# Substitutions in a minibinder designed against an L,D-transpeptidase domain protein

The target was an L,D-transpeptidase catalytic domain-containing protein from Pseudomonadota, and the sequence used may represent one domain of it. The binder was a 75-residue minibinder with two helices.

Target sequence: MRIAFLFFIFLLSSCSYEKKNYSLLDVKRIYVDKSERKMFLLDDLDGTVAEYDIRLGTNPIGHKIKEGDGKTPEGKYVITWHNPQSKYYKSIRISYPNSDDRKRAAALGVSPGGDIMVHGVDFASYKHHRQKKDWTAGCIAVDNQDMDEIFYNVKDGTEITIVP

Starting binder: QEEYPMDPAEVIAIAGRRFEKIDEKEREALEEIDENADPDDPEAAEEERRRTRENYRSRRESYRERFEEALRAAQ

Co-folded model of the target and the binder:
Amino acid sequence: MRIAFLFFIFLLSSCSYEKKNYSLLDVKRIYVDKSERKMFLLDDLDGTVAEYDIRLGTNPIGHKIKEGDGKTPEGKYVITWHNPQSKYYKSIRISYPNSDDRKRAAALGVSPGGDIMVHGVDFASYKHHRQKKDWTAGCIAVDNQDMDEIFYNVKDGTEITIVP
Amino acid sequence: QEEYPMDPAEVIAIAGRRFEKIDEKEREALEEIDENADPDDPEAAEEERRRTRENYRSRRESYRERFEEALRAAQ
């Protein structure tokens, strides 16, 4: 009679690796205050988890009506796309124009424009943009360090509200 | 974003800047309390400073936990 114990049962207890989209900030929506030149990242309780200084279009008062007006949109939108290799460092796209924007522009016989982004700055232009002056054609500009934080922590589909 | 995962160096760099910003915001908040303090009610200002420091300590701890999770995920 023998103790036949040579059982090496190495059960790899594979922890059920749940792939999660880990992020440094718990971001549920974005709030932009144009008059304060601030962008806030908010959690699911509307707590501020980050805030940034921003710069706007060259004609910053009022809602964007048409291509070329230099205005930054106002209203409710979503983030639709990420670009890691923007002319302006990195960018995320805002869903301007929405249905109401298109209807308004059509009634006026103009193009509403498009390609409204949150983006960084071009390194060659960095000195100029550091003056914290509104300089875009309607996009929302931030410093590149802030853009890194935004880019990696804001998902496509995130709500963005832009107020005067 | 799943298409653009952070690598460990990016996690460390971004987290470091966030901790610096938290410290900066705490300093600014405490300076504002001191600027607006009622000289006839010094206990109110001291209580407000205490609450402010506690709020920023809690924020740093929550962020440290997220940093540790993000760093593990990036490795």

The site on the target comprised a loop running from Lys19 to Asp26, a helix spanning Gln145 to Asn153, strand residues including Val49 and Ala50, and the region around His82 and Pro84. All structures and outcomes described here were computed, and none was measured. Each candidate was built from and compared with the reference, the best design up to that point. The first reference was the starting binder, which could not be placed on the target with confidence.

## Arg66→Leu

Arg66→Leu underperformed the starting binder in silico. It exchanged a positive charge in the binder's second helix for a hydrophobic side chain. Neither design had a reliable pose, so contacts could not explain the difference.

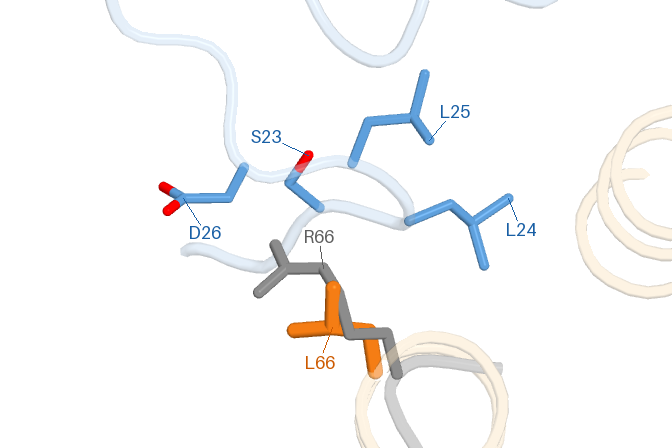
Arg66→Leu near target Ser23, Leu24, Leu25 and Asp26, with the old side chain gray, the new one orange and target residues blue. The close-ups each come from a single predicted structure, whose polar contacts are dashed; the discussion ignores those that don't recur across predictions.

## Arg17→Glu/Glu69→Arg

The candidate carrying Arg17→Glu/Glu69→Arg also underperformed in silico. Reversing a charge in each helix left the binding mode unresolved, and neither substitution could be assessed separately.

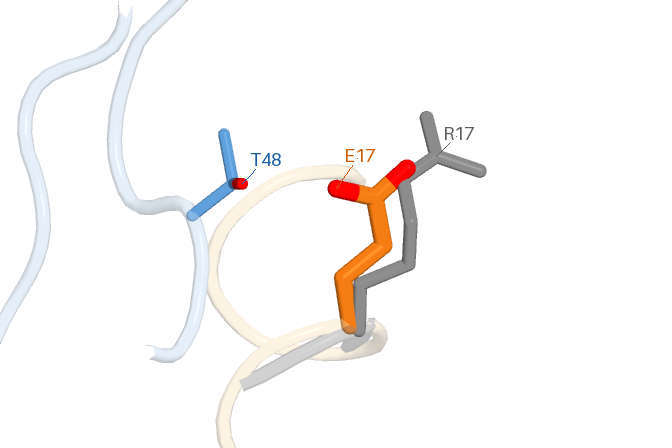
Arg17→Glu near target Thr48, with the old binder superposed on the new pose.

## Arg17→His

Arg17→His outperformed the starting binder in silico and became the reference. The complex now had a well-defined pose, in which His17, in the binder's first helix, lay against target Gln145 and hydrogen-bonded to Asp146. Histidine is shorter and less flexible than arginine, and its polar ring may have fitted this end of the target helix more closely.

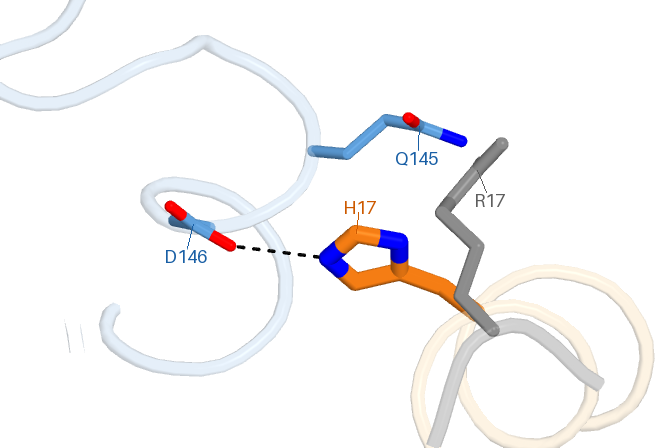
Arg17→His beside target Gln145 and Asp146.

## Glu2→Ile/His17→Glu

With Glu2→Ile/His17→Glu, the design underperformed the reference by a wide margin and no longer docked reliably. Binder Glu2, in the N-terminal loop, had made no consistent contact, whereas His17 had engaged target Gln145 and Asp146. Placing a carboxylate near Asp146 was the likelier cause, although it was not tested alone.

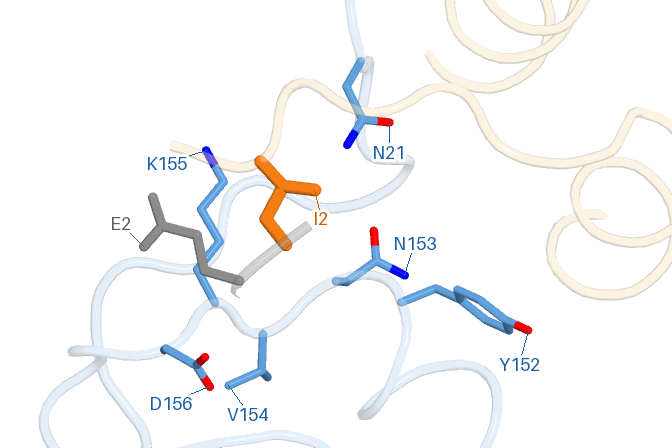
Glu2→Ile near target Asn21 and Tyr152 to Asp156, with the variant superposed on the earlier pose.

## Tyr63→Gln/Ala74→Val

Tyr63→Gln/Ala74→Val greatly underperformed in silico. Tyr63, in the binder's second helix, had rested on target Leu25 and hydrogen-bonded to the Val49 backbone, while Ala74 had no persistent partner. The candidate's pose was uncertain, plausibly because glutamine could not replace the ring's packing surface or match its reach.

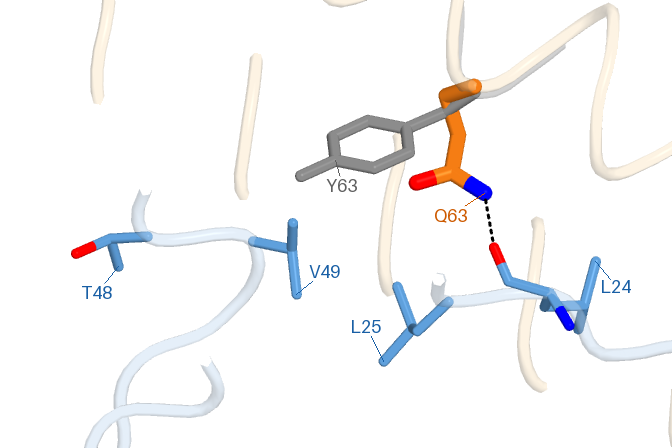
Tyr63→Gln near target Leu24, Leu25, Thr48 and Val49.

## Glu3→Gln/Ile14→Met

The combination Glu3→Gln/Ile14→Met underperformed the reference. Binder Glu3 had lacked a stable contact, but Gln3 hydrogen-bonded to the backbone of target Tyr152 and lay against Lys155. In the first helix, Met14 met the same target residues as isoleucine had: Leu24, Asp148, Glu149 and Tyr152. These contacts did not account for the decline.

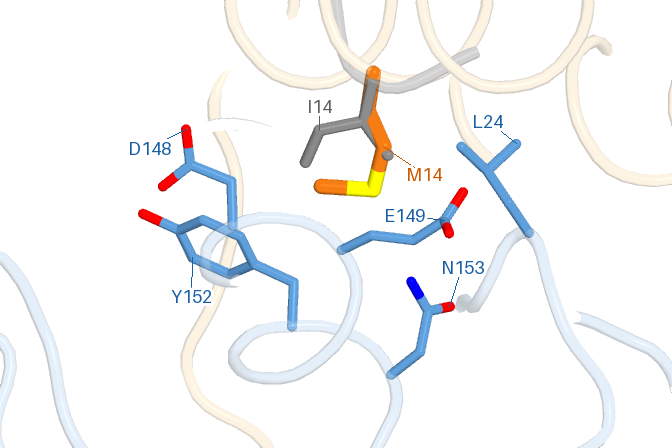
Ile14→Met among target Leu24, Asp148, Glu149, Tyr152 and Asn153.

## Ile14→Phe/Arg18→Lys

Ile14→Phe/Arg18→Lys severely underperformed in silico, with no dependable pose. Binder Ile14 had sat between target Leu24 and the target helix, where a phenyl ring may have been too bulky. Binder Arg18 had packed against Ala50 and formed a salt bridge with Glu149, and lysine preserved its charge but not its broad guanidinium group. Either change could have been responsible.

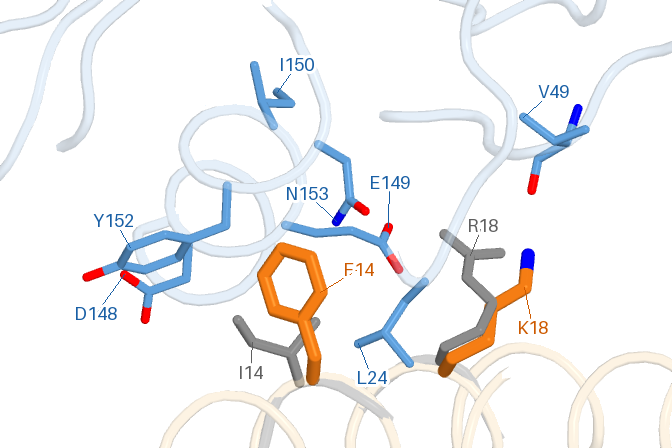
Ile14→Phe/Arg18→Lys near target Leu24, Val49, Asp148, Glu149 and Tyr152, with the variant superposed on the earlier pose.

## Glu2→Tyr/Ile14→Pro

Glu2→Tyr/Ile14→Pro underperformed the reference. Binder Tyr2 only grazed target Asp156, and Pro14 retained just the Asp148 contact. The binder shifted, bringing its Pro8 and Val11 onto the target loop but separating its Tyr4 from target Pro84 and its Arg66 and Ala70 from Leu24. Proline lacks a backbone amide hydrogen and may have distorted the first helix.

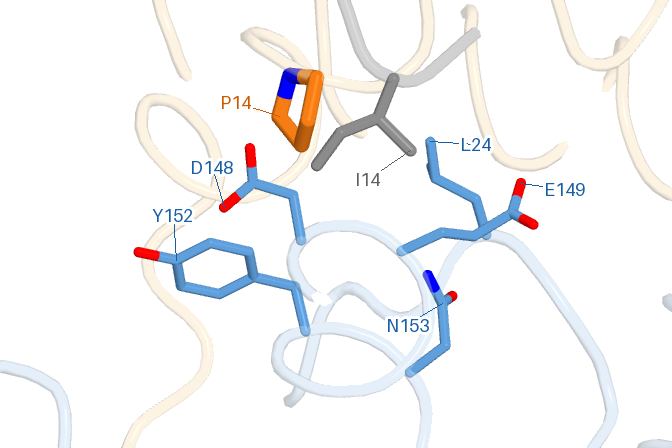
Ile14→Pro near target Leu24, Asp148, Glu149, Tyr152 and Asn153.

## Tyr4→Phe/Ala15→Ile

The Tyr4→Phe/Ala15→Ile candidate underperformed in silico. In the binder's loop, Phe4 kept tyrosine's contacts with target His82, Pro84 and Phe151 but lost Tyr152. Ile15 pressed on target Leu24, which alanine had only brushed, and the pose moved so that binder Met6 reached target Tyr22. The missing hydroxyl or the added bulk could have displaced the binder.

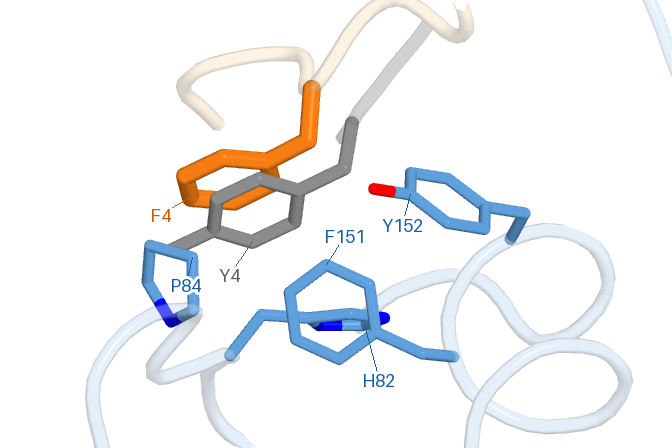
Tyr4→Phe near target His82, Pro84, Phe151 and Tyr152, with the old binder superposed on the new pose.

## Ile14→Met

On its own, Ile14→Met underperformed the reference. Methionine again preserved the contacts with target Leu24, Asp148, Glu149 and Tyr152. Binder Tyr4 even gained a hydrogen bond to the His82 backbone, and binder Arg18 reached Leu25. The contacts thus offered no explanation, but a long, flexible side chain may have fitted less well than a compact, branched one.

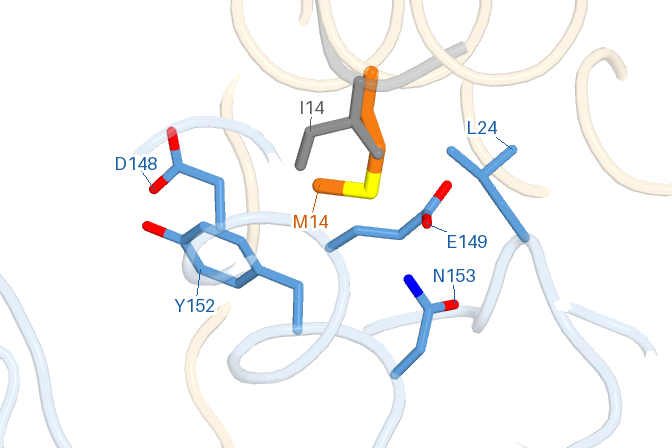
Ile14→Met alone, beside target Leu24, Asp148, Glu149, Tyr152 and Asn153.

## Arg66→Trp/Gln75→Asp

Arg66→Trp/Gln75→Asp underperformed by a large margin, and its placement became unreliable. Binder Arg66 had hydrogen-bonded to target Ser23 and to the backbone of Ser23 and Leu24, while lying along Leu24, Leu25 and Asp26. Tryptophan probably could not reproduce this network. The binder's terminal Gln75 had made no lasting contact, making it the less likely contributor.

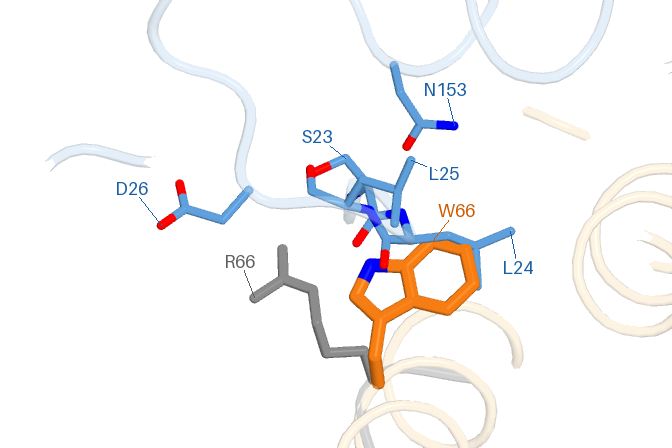
Arg66→Trp near target Ser23 to Asp26 and Asn153, with the variant superposed on the earlier pose.

## Tyr4→Gln/Glu10→Trp

In silico, Tyr4→Gln/Glu10→Trp underperformed markedly and gave no trustworthy pose. Binder Tyr4 had covered target His82, Pro84, Phe151 and Tyr152, and Glu10, in the first helix, had packed against and hydrogen-bonded to Tyr152. Removing an aromatic ring and a hydrogen-bond acceptor together probably disrupted the binder's hold on this ring-rich patch.

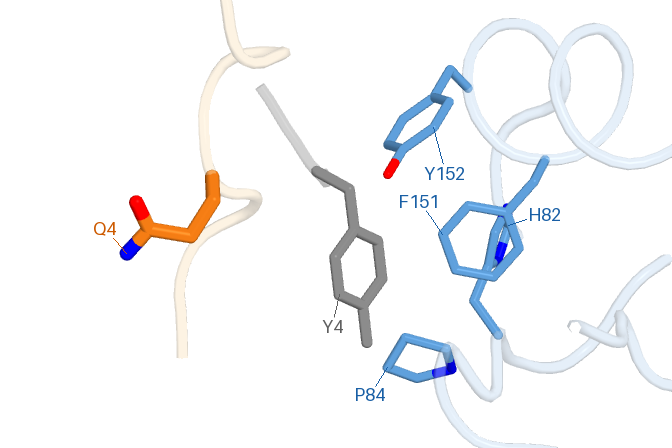
Tyr4→Gln near target His82, Pro84, Phe151 and Tyr152, with the variant superposed on the earlier pose.

## Glu3→Gln/Ile14→Val

Glu3→Gln/Ile14→Val outperformed the reference in silico and replaced it. Unlike the original glutamate, binder Gln3 contacted target Ser23 and Lys155 and hydrogen-bonded to the Tyr152 backbone, consistent with an amide's ability to donate hydrogen bonds. Val14 gave up Tyr152 but kept Leu24, Asp148 and Glu149. Because Gln3 with Met14 had underperformed, valine appeared better suited than methionine, although the gain over the reference could not be apportioned between the substitutions.

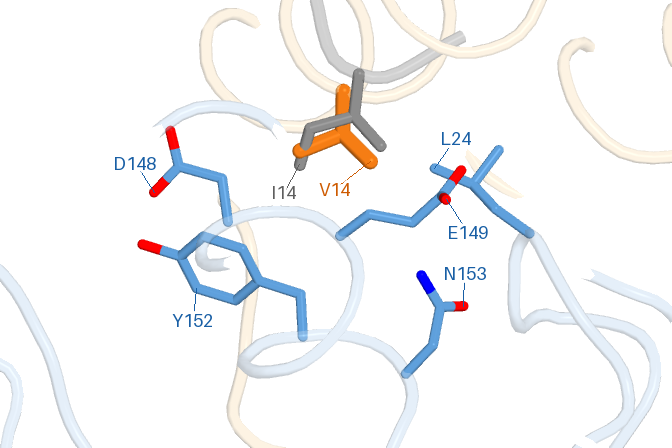
Ile14→Val among target Leu24, Asp148, Glu149, Tyr152 and Asn153.

## Glu20→Arg/Ile22→Tyr

Glu20→Arg/Ile22→Tyr outperformed the reference and was carried forward. Neither position in the binder's first helix had touched the target consistently. Afterwards, Arg20 just reached target Gln145 and binder Tyr22 skimmed target Val49, while binder Ala15 and Phe67 ceased to pack against Leu24. Such marginal contacts did not explain the gain, though a more positive charge near the acidic target helix may have helped.

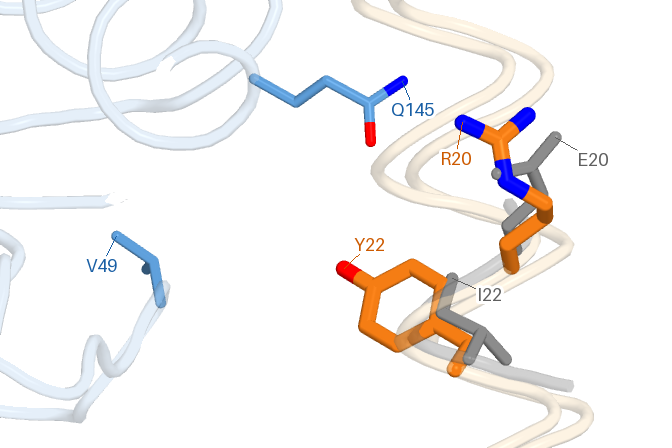
Glu20→Arg/Ile22→Tyr near target Gln145 and Val49.

## Glu69→Gln

Glu69→Gln performed on a par with the reference in silico and was not retained. Both side chains lay against target Tyr22 from the binder's second helix, and binder Phe67 regained its packing on Leu24. The charge at position 69 therefore seemed to matter little.

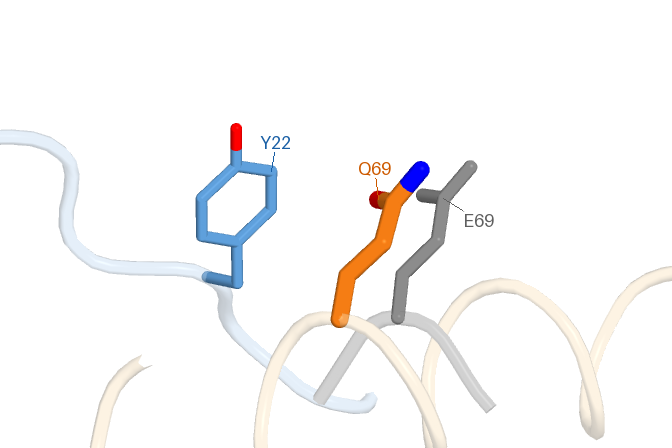
Glu69→Gln beside target Tyr22.

## His17→Lys/Arg66→Ser

His17→Lys/Arg66→Ser substantially underperformed. Binder Lys17 stayed on target Gln145 but traded the Asp146 hydrogen bond for a salt bridge with Asp148. Ser66 touched only Leu24, losing arginine's hydrogen bond to the Ser23 backbone and its contact with Asp26. Binder Gln3, Glu69 and Ala70 also lost packing against the target loop, while Pro5 and Met6 met its Lys19–Lys20 segment. The new interactions apparently did not offset the losses.

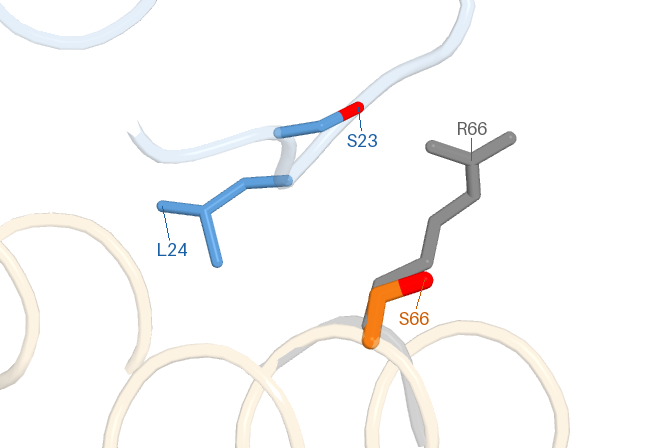
Arg66→Ser near target Ser23 and Leu24, with the old binder superposed on the new pose.

## Phe67→Tyr/Ala70→Ser

The Phe67→Tyr/Ala70→Ser candidate roughly matched the reference, which was kept. Either ring at binder position 67 made only glancing contact with target Leu24. Ser70 remained against Leu24 and exchanged alanine's packing on target Tyr22 for a hydrogen bond to that residue's backbone, possibly an even trade.

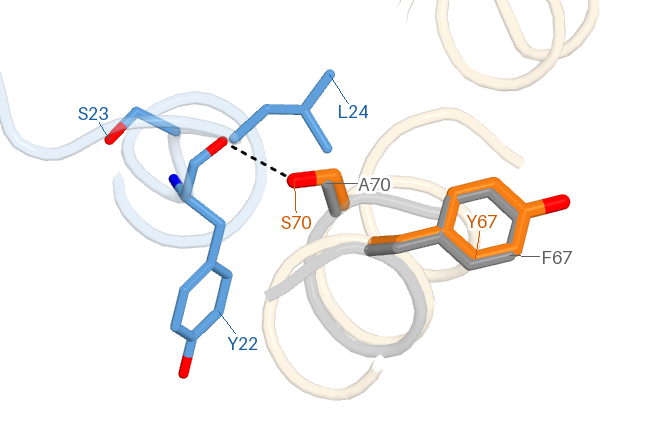
Phe67→Tyr/Ala70→Ser beside target Tyr22, Ser23 and Leu24.

## Glu10→Gly/Tyr63→His

Glu10→Gly/Tyr63→His heavily underperformed in silico. Binder Gly10 lost both the hydrogen bond and the packing with target Tyr152, and glycine may also have destabilized the helix. The smaller, more polar His63 kept target Leu24 but no longer reached Leu25. New contacts between binder Gln3 and target Tyr22 did not appear to compensate.

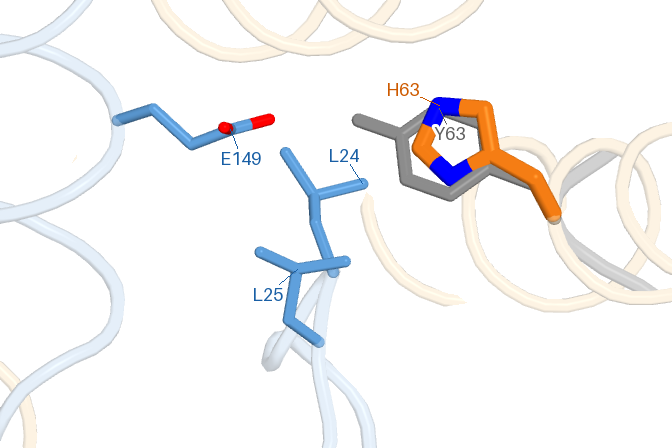
Tyr63→His near target Leu24, Leu25 and Glu149.

## Arg66→Tyr/Ala73→Pro

Arg66→Tyr/Ala73→Pro underperformed the reference by a wide margin. Like serine, binder Tyr66 retained only target Leu24, losing Ser23 and Asp26. Pro73 gave up alanine's contact with target Tyr22 and may have disturbed the end of the second helix. Binder Glu69 and Ala70 lost their packing on the target loop, and Glu10 its packing on Tyr152, while Pro5 and Met6 again engaged the Lys19–Lys20 segment.

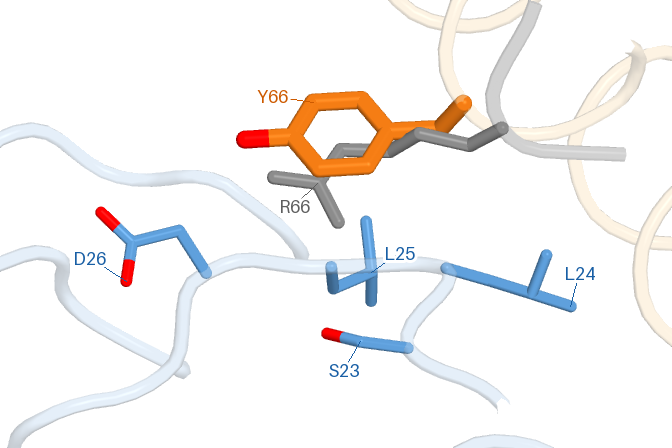
Arg66→Tyr near target Ser23, Leu24, Leu25 and Asp26.

## Final design and preferences of the target

The best design carried Glu3→Gln/Ile14→Val/Arg17→His/Glu20→Arg/Ile22→Tyr. It far outperformed the starting binder in silico, and its interface was predicted with confidence.

Final binder: QEQYPMDPAEVIAVAGHRFRKYDEKEREALEEIDENADPDDPEAAEEERRRTRENYRSRRESYRERFEEALRAAQ

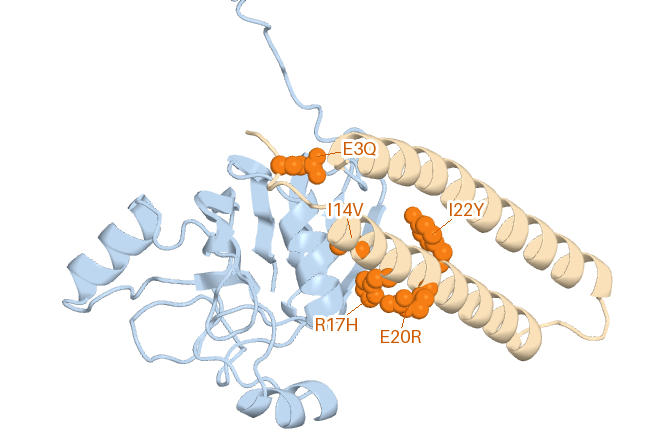
The final complex, with the target pale blue, the binder pale orange and side chains that differ from the start shown as orange spheres.

Along the target helix, the predictions favored histidine at binder position 17, facing Gln145 and Asp146, and a compact, branched hydrophobic residue at position 14, between Leu24, Asp148 and Glu149. Binder Arg18 paired with target Glu149, and binder Glu10 hydrogen-bonded to Tyr152. In the binder's loop, the favored arrangement had Gln3 bonding to the target backbone, Tyr4 covering His82, Pro84, Phe151 and Tyr152, and Met6 resting on Leu24 and Tyr152.

Against the target loop, the predictions favored binder Tyr63 on Leu24 and Leu25, and the long hydrogen-bond donor Arg66 beside Ser23 and Asp26. Binder Glu69, Ala70 and Ala73 lined target Tyr22, and conservative changes at positions 67, 69 and 70 were tolerated. Binder Lys25 remained near the like-charged target Lys38 and was never varied.

Most preferences were inferred from paired substitutions and remain tentative. With that caveat, the predictions favored avoiding an acidic residue at binder position 17, long or bulky side chains at 14, proline or glycine at helical contact positions, and replacement of Tyr4, Glu10, Tyr63 or Arg66.